Biochemist: The target is Activator of Hsp90 ATPase homologue 1/2-like C-terminal domain-containing protein, from Carnobacteriaceae.

Target sequence: MLAEIKRSNDETVAEFHRDFPYPIEEVWTMLTDNDHLVKWFSELKIQELTEGGKLLFDMGNGSYEEMTITEVKIPTVWEFTWDENLIRFNLSENAEGTHLVLKEYMKEVTEHTARDIAGWHVCLDVISLLLANKTIENRQDKWEKVYPEYKKQLTK

Starting minibinder: MSLEEAIEKLKELIEEAKEDLSEEKLKEFLNEVFEEFFKKHKLMIFSFMQVYPGVDIVEFLLENPDKFMEQAEDFEDEFLEIFKKYLKKFQ

Computed backbone of the complex, before any changes:
């Protein structure tokens, strides 16, 4: 399911909704435990899961970027800085398992925005496969399918 | 330039770099190219790594210049200009 893109005067928000037929603690562990996180986002590592804690992003060239965790409420909220943007995960329980909302808050849409949103889309698809104990395959095909849709949506 | 033209140019520049630079200098050169390019395009490396997780980006470029350039769509000219700039510096 594609993200819904909402625009206002001062910001753009990309909003993803996913339903997982698993307990909230299992989904939370997938998001925030480094041994699980590495499977859907291999370059990212949590140094300390707390407000003001850091995430490290391996740039692949011997350097890394730091992001700051801005809010944590275990097991429902995880929010952190992402370049000039903000990423927020919200988990809630429902009758069939866990509902996940991923939001990216952006002050402006740039030439990179569609790629970034497509990247998060693929992350959520991979999380779904991991929770189902399925093999992660064809990430490129997944990205190539959704990137043009986001690019089209953002140029309207 | 078209994506296909950019791929052909990148392949030519890679071969020139391999002829002119030692293996050690080639890696040093490519790390400088990537450092400059991704300083301006940080979010592109995120999307790249979702498609090709866990790869060494220097080795990936050398072995798959076509796939790299596809991920750098819309920035082909900028990448090639940075590549040429550093190749000239290292030659």
């Amino acid at each position: 399911m594609l993200a819904e893109i909402k625009r206002s005067n001062d910001e753009t928000v990309a909003e993803f909704h996913r339903d997982f037929p698993y307990p909230i603690e299992e989904v939370w562990t997938m998001l925030t435990d480094n041994d699980h996180l590495v499977k859907w986002f291999s370059e990212l590592k949590i140094q300390e899961l707390t407000e003001g804690g850091k995430l490290l992003f391996d740039m692949g060239n011997g350097s890394y970027e730091e992001m700051t965790i801005t809010e944590v409420k275990i097991p429902t909220v995880w929010e952190f800085t992402w370049d000039e943007n903000l990423i927020r995960f919200n988990l809630s329980e429902n009758a069939e398992g866990t509902h996940l909302v991923l939001k990216e808050y952006m002050k402006e849409v740039t030439e990179h925005t569609a790629r970034d949103i497509a990247g998060w889309h693929v992350c959520l698809d991979v999380i779904s496969l991991l929770l189902a104990n399925k093999t992660i395959e064809n990430r490129q095909d997944k990205w190539e399918k959704v990137y043009p849709e986001y690019k089209k949506q953002l140029t309207k | 330039m078209s994506l296909e033209e950019a791929i052909e140019k990148l392949k030519e520049l890679i071969e020139e770099a391999k002829e002119d630079l030692s293996e050690e200098k080639l890696k040093e050169f490519l790390n400088e190219v990537f450092e400059e390019f991704f300083k301006k395009h940080k979010l592109m490396i995120f999307s790249f790594m979702q498609v090709y997780p866990g790869v060494d980006i220097v080795e990936f470029l050398l072995e798959n210049p076509d796939k790299f350039m596809e991920q750098a769509e819309d920035f082909e000219d900028e990448f090639l200009e940075i590549f040429k700039k550093y190749l000239k510096k290292f030659q």

All structures and binding effects here are computational predictions, not measurements.

Evaluate Q50V+V51N+D74W against the starting binder. In its third helix, Q50 touches target G119, V122, C123 and R139, and V51 touches Q140 and W143. Loop residue D74 pairs with target R115 and K151.

Structural biologist: It probably underperforms by far, so the start remains the current lead. No reliable binding pose emerges, perhaps because packing and salt bridges are disturbed together.

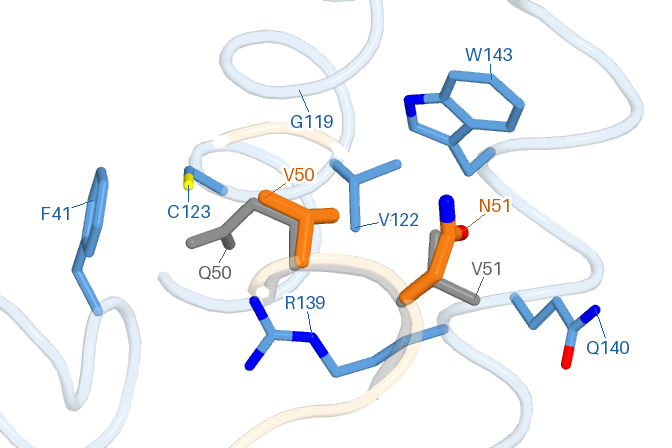
Q50V and V51N, with old side chains gray and new ones orange, near target C123, R139 and W143 in blue. Each close-up shows one of several predicted models, with close polar atoms joined by dashes; some don't hold up in repeat predictions, and the text doesn't count them.

Biochemist: Which way does affinity move with S47L+V51A+Y52L? Besides V51, this changes third-helix S47, against target R115, and loop residue Y52, hydrogen-bonded to target Q140.

Structural biologist: Sharply downward, in the prediction. The complex is too uncertain to interpret, and no single mutation can be blamed.

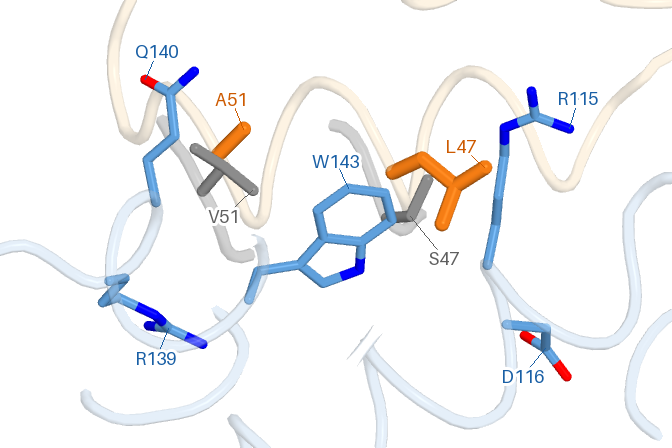
V51A and S47L near target R115, Q140 and W143.

Biochemist: Would you expect F46D to help? In the third helix, F46 nestles among target residues including F41, F57, W82, D116 and W120.

Structural biologist: No, it should hinder engagement severely, and no convincing pose remains. A carboxylate probably suits neither this aromatic pocket nor the nearby acidic D116.

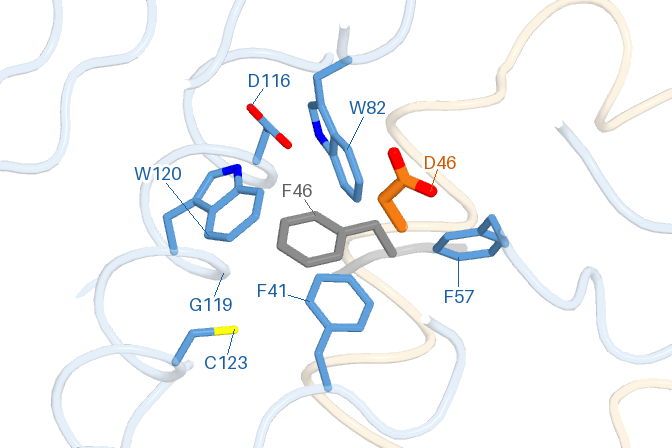
F46D among target F41, F57, W82 and W120.

Biochemist: Judge I45T+Y52M: does binding drop? Third-helix I45 rests on target F57 and M59, and Y52 on Q140.

Structural biologist: Yes, predicted binding drops steeply, leaving the binder's placement uncertain. Added polarity on a hydrophobic patch or the missing tyrosine could be responsible.

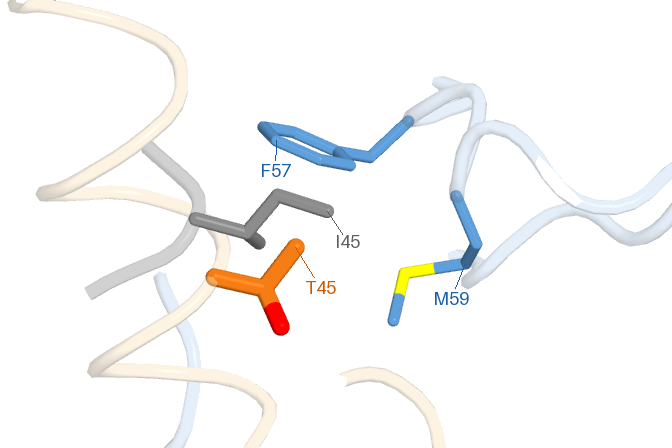
I45T beside target F57 and M59.

Biochemist: Evaluate I45V+V51L+Q71E. I45 and V51 have the packing described, while fifth-helix Q71 only grazes target R115 and W143.

Structural biologist: It probably matches the current lead, so isn't kept. V45 and L51 retain their partners, suggesting that similar hydrophobic side chains fit. E71 gains a salt bridge to target R115, but some packing elsewhere is lost.

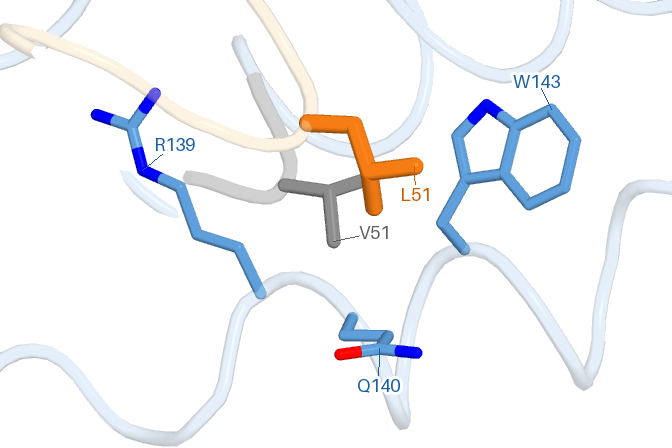
V51L beside target Q140 and W143.

Biochemist: Which way does affinity move with F46A+E73R? F46 occupies the aromatic pocket, and loop residue E73 makes a backbone hydrogen bond to target R115.

Structural biologist: It is predicted to stay put. A46 touches only target F57 and W82, while R73 adds a salt bridge to E144 and packing on Y147. Either that compensates, or the ring is more dispensable than it looks.

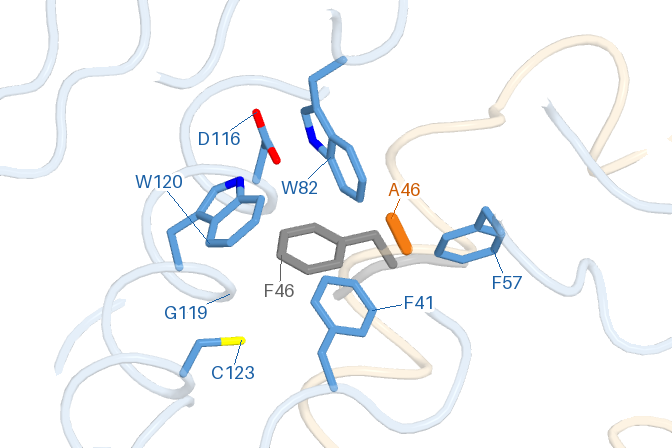
F46A among target F41, F57, W82 and W120.

Biochemist: Would you expect H41Q+V51W+Q71T to help? Loop residue H41 hydrogen-bonds to target H112, V51 meets Q140 and W143, and Q71 is peripheral.

Structural biologist: No, it should hinder engagement greatly. Tryptophan may be too bulky at position 51, though without a dependable pose that is conjecture.

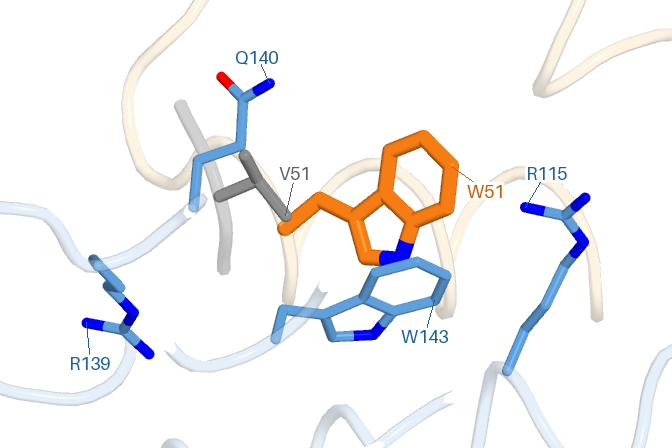
V51W near target Q140 and W143.

Biochemist: Judge M49R: does binding drop? Third-helix M49 lies against target E43.

Structural biologist: No, predicted binding climbs, and this mutant becomes the current lead. R49 keeps that packing, forms a salt bridge with E43 and hydrogen-bonds to the target's D58 backbone. A long, positive side chain apparently complements this acidic loop.

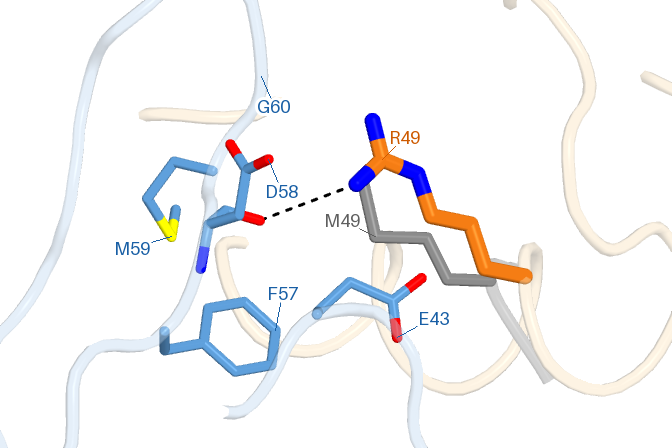
M49R near target E43 and D58.

Biochemist: Evaluate Q50M+D56N on that lead. Q50 touches target G119, V122 and C123 and hydrogen-bonds to R139; loop residue D56 has no consistent partner.

Structural biologist: It probably outperforms the current lead, and both mutations carry forward. M50 reaches target F41, D116, G119, W120 and C123, keeping the backbone bond to R139. N56 stays unengaged, so burying flexible, nonpolar methionine is the likelier cause, though it isn't tested alone.

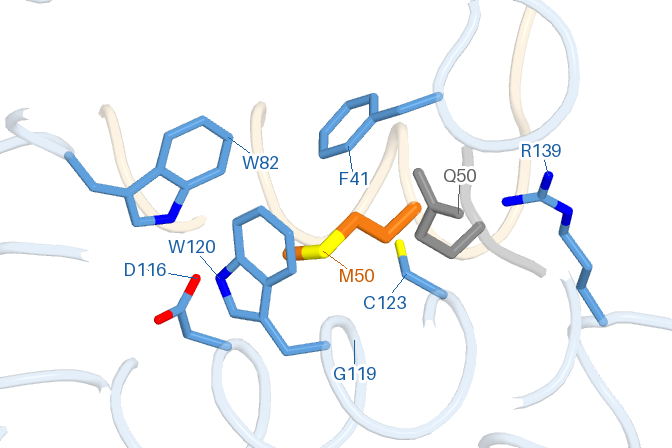
Q50M among target F41, W120 and C123.

Biochemist: Which way does affinity move with V51S+E70N+Q71M? V51 contacts target Q140 and W143. Fifth-helix E70 bonds through its backbone to target R115, near like-charged E144, and Q71 skims the surface.

Structural biologist: Far downward, as modelled. S51 hydrogen-bonds to target W143 but loses Q140, and M71 takes over the backbone bond to R115. Lost nonpolar packing may matter, as may a lost salt bridge between binder E73 and target R115.

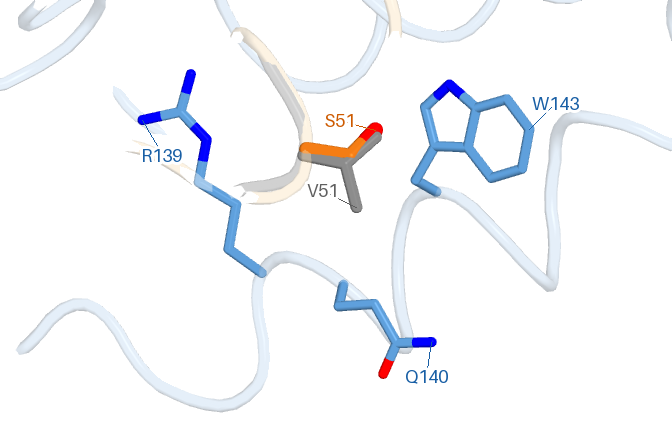
V51S beside target Q140 and W143.

Biochemist: Would you expect Y52Q+P53N+Q71D to help? Loop residues Y52 and P53 lean on target Q140 and R139, respectively; Q71 hardly engages.

Structural biologist: No, it should hinder engagement badly, although Q52 hydrogen-bonds to target Q140 and N53 to S42. The contacts don't explain this; proline and tyrosine may help shape the loop.

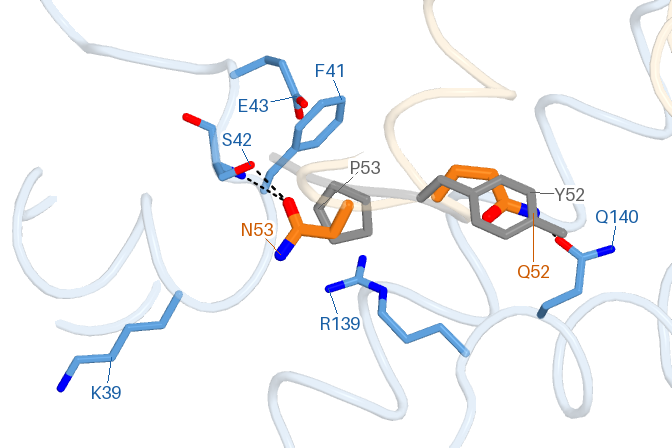
P53N and Y52Q near target S42, R139 and Q140.

Biochemist: Judge E35N+I57V: does binding drop? Second-helix E35 brushes target N61, and fourth-helix I57 makes no lasting contact.

Structural biologist: No, it is expected to hold steady. N35 hydrogen-bonds to target N61, and V57 meets G60 and N61, but these loop contacts seem to add little.

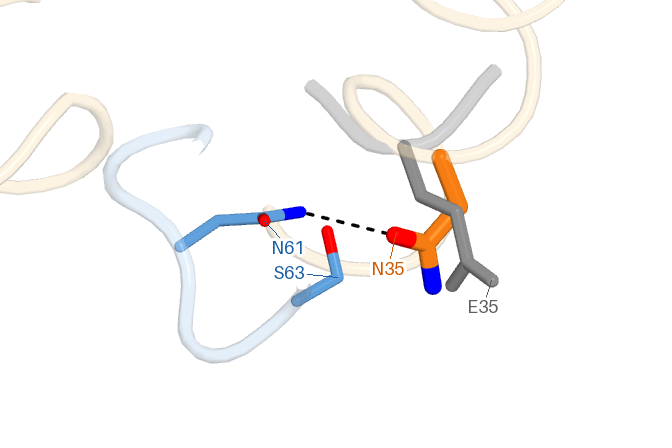
E35N near target N61 and S63.

Biochemist: Evaluate S47T, where the serine sits against target R115.

Structural biologist: It probably matches the current lead. T47 keeps R115 and also reaches target W143, so the extra methyl appears merely tolerated.

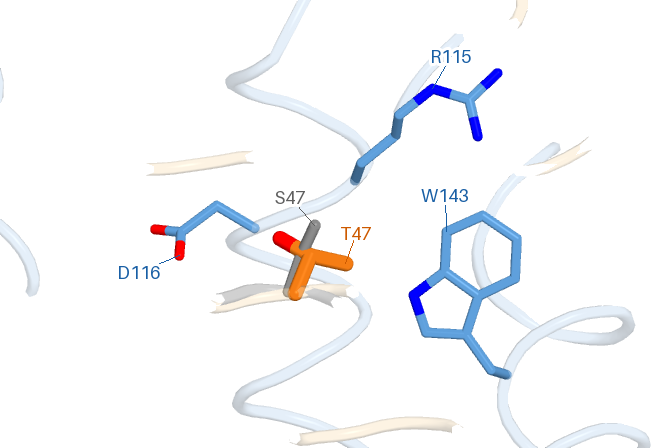
S47T near target R115 and W143.

Biochemist: Which way does affinity move with F46L? F46 now touches target F57, E65, W82 and D83.

Structural biologist: Essentially nowhere, by prediction. L46 still covers target F57 and W82, suggesting that an aliphatic side chain suffices in this lead.

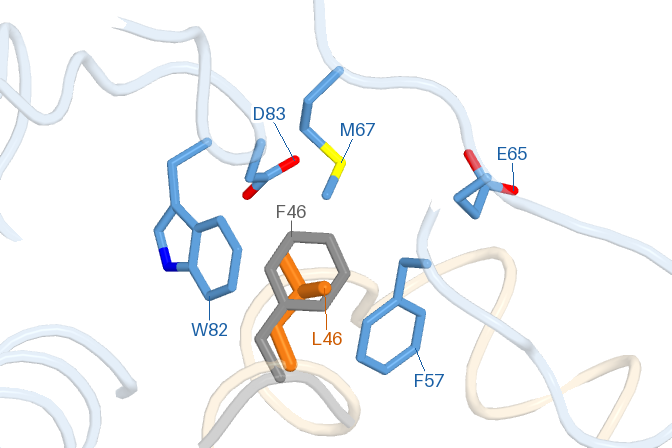
F46L beside target F57 and W82.

Biochemist: Would you expect M50Y+E70Y to help? M50 fills the pocket by target F41 and W120, and E70 has its backbone bond to R115.

Structural biologist: No, it should hinder engagement considerably. Y50 adds hydrogen bonds to target W82, D116 and W120, while Y70 trades the R115 bond for packing on E144. The contacts give no clear explanation; burying a rigid ring and its hydroxyl may cost more than those bonds return.

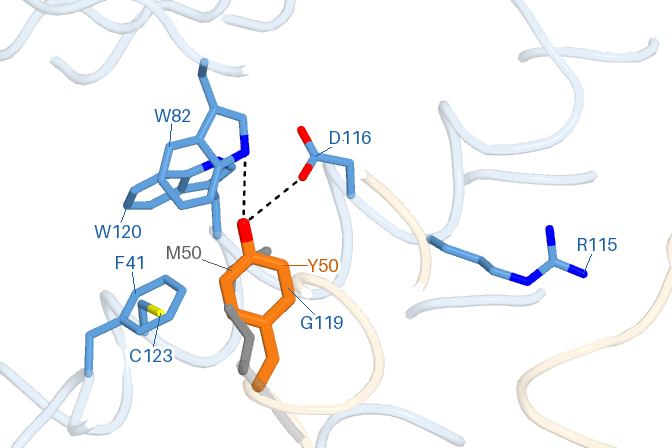
M50Y among target W82, D116 and W120.

Biochemist: Judge F38N+E70D+D74F: does binding drop? Second-helix F38 scarcely reaches target M59, E70 lies near E144, and D74 touches E111 and pairs with R115.

Structural biologist: No, computed binding climbs, making this the current lead. N38 settles against target M59, D70 keeps the backbone bond to R115 without crowding E144, and F74 rests on E111, giving up the salt bridge. Binder S47 also gains hydrogen bonds to target H112 and D116. Reduced repulsion may contribute, but the mutations' effects can't be separated.

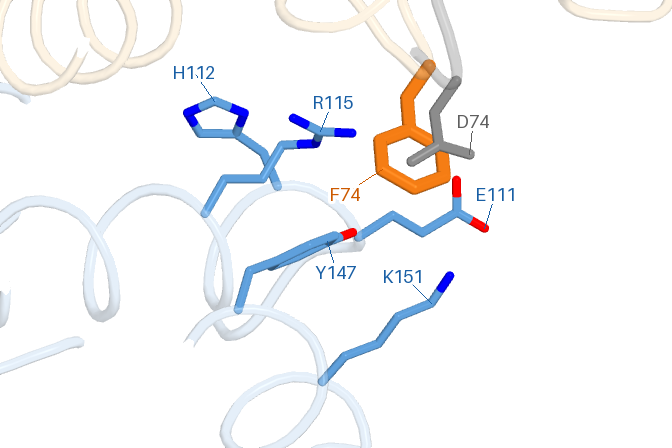
D74F near target E111 and R115.

Biochemist: Evaluate F75Y. This loop phenylalanine lies against target H112.

Structural biologist: It probably matches the current lead and isn't kept. Y75 makes the same contact, and its hydroxyl seems to add nothing.

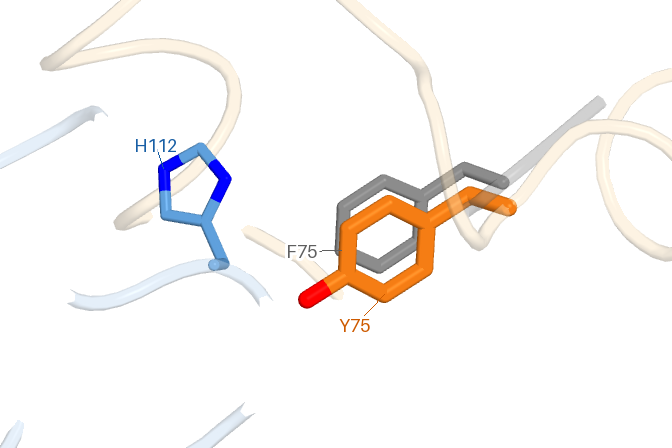
F75Y beside target H112.

Biochemist: Which design is best overall?

Structural biologist: The one carrying F38N+M49R+Q50M+D56N+E70D+D74F. It is predicted to bind far better than the start, with a confidently modelled interface.

Final sequence: MSLEEAIEKLKELIEEAKEDLSEEKLKEFLNEVFEEFNKKHKLMIFSFRMVYPGVNIVEFLLENPDKFMDQAEFFEDEFLEIFKKYLKKFQ

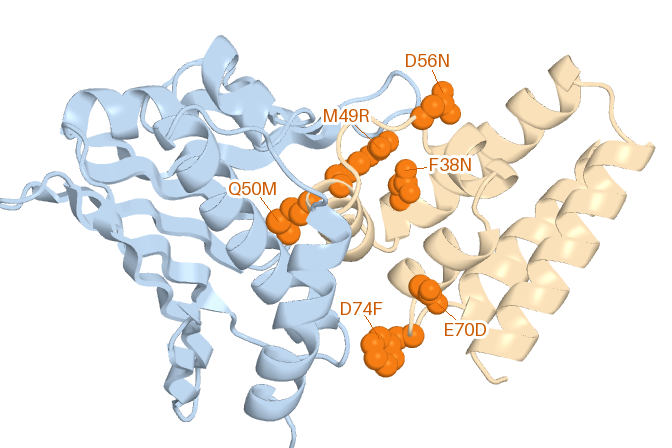
The final complex, with the target pale blue, the binder pale orange and side chains that differ from the start as orange spheres.

Biochemist: What does this target want from a binder?

Structural biologist: The predictions favor an interface built on the binder's third helix. Arginine at 49, facing target E43, is the only gain traced to a single mutation. They also favor flexible, nonpolar methionine at 50 by target F41 and W120, and modest hydrophobic side chains at 45 and 51, against target M59 and W143. Position 46 accepts nonpolar residues of different sizes beside target F57 and W82.

Around that core, they favor keeping binder Y52 and P53, and a backbone bond from position 70 to target R115 without repulsion from E144. They disfavor aspartate at 46 and, less certainly because those mutations came in combinations, tyrosine at 50 and polar, tiny or bulky residues at 51. Extra hydrogen bonds alone are a poor guide to better predicted binding.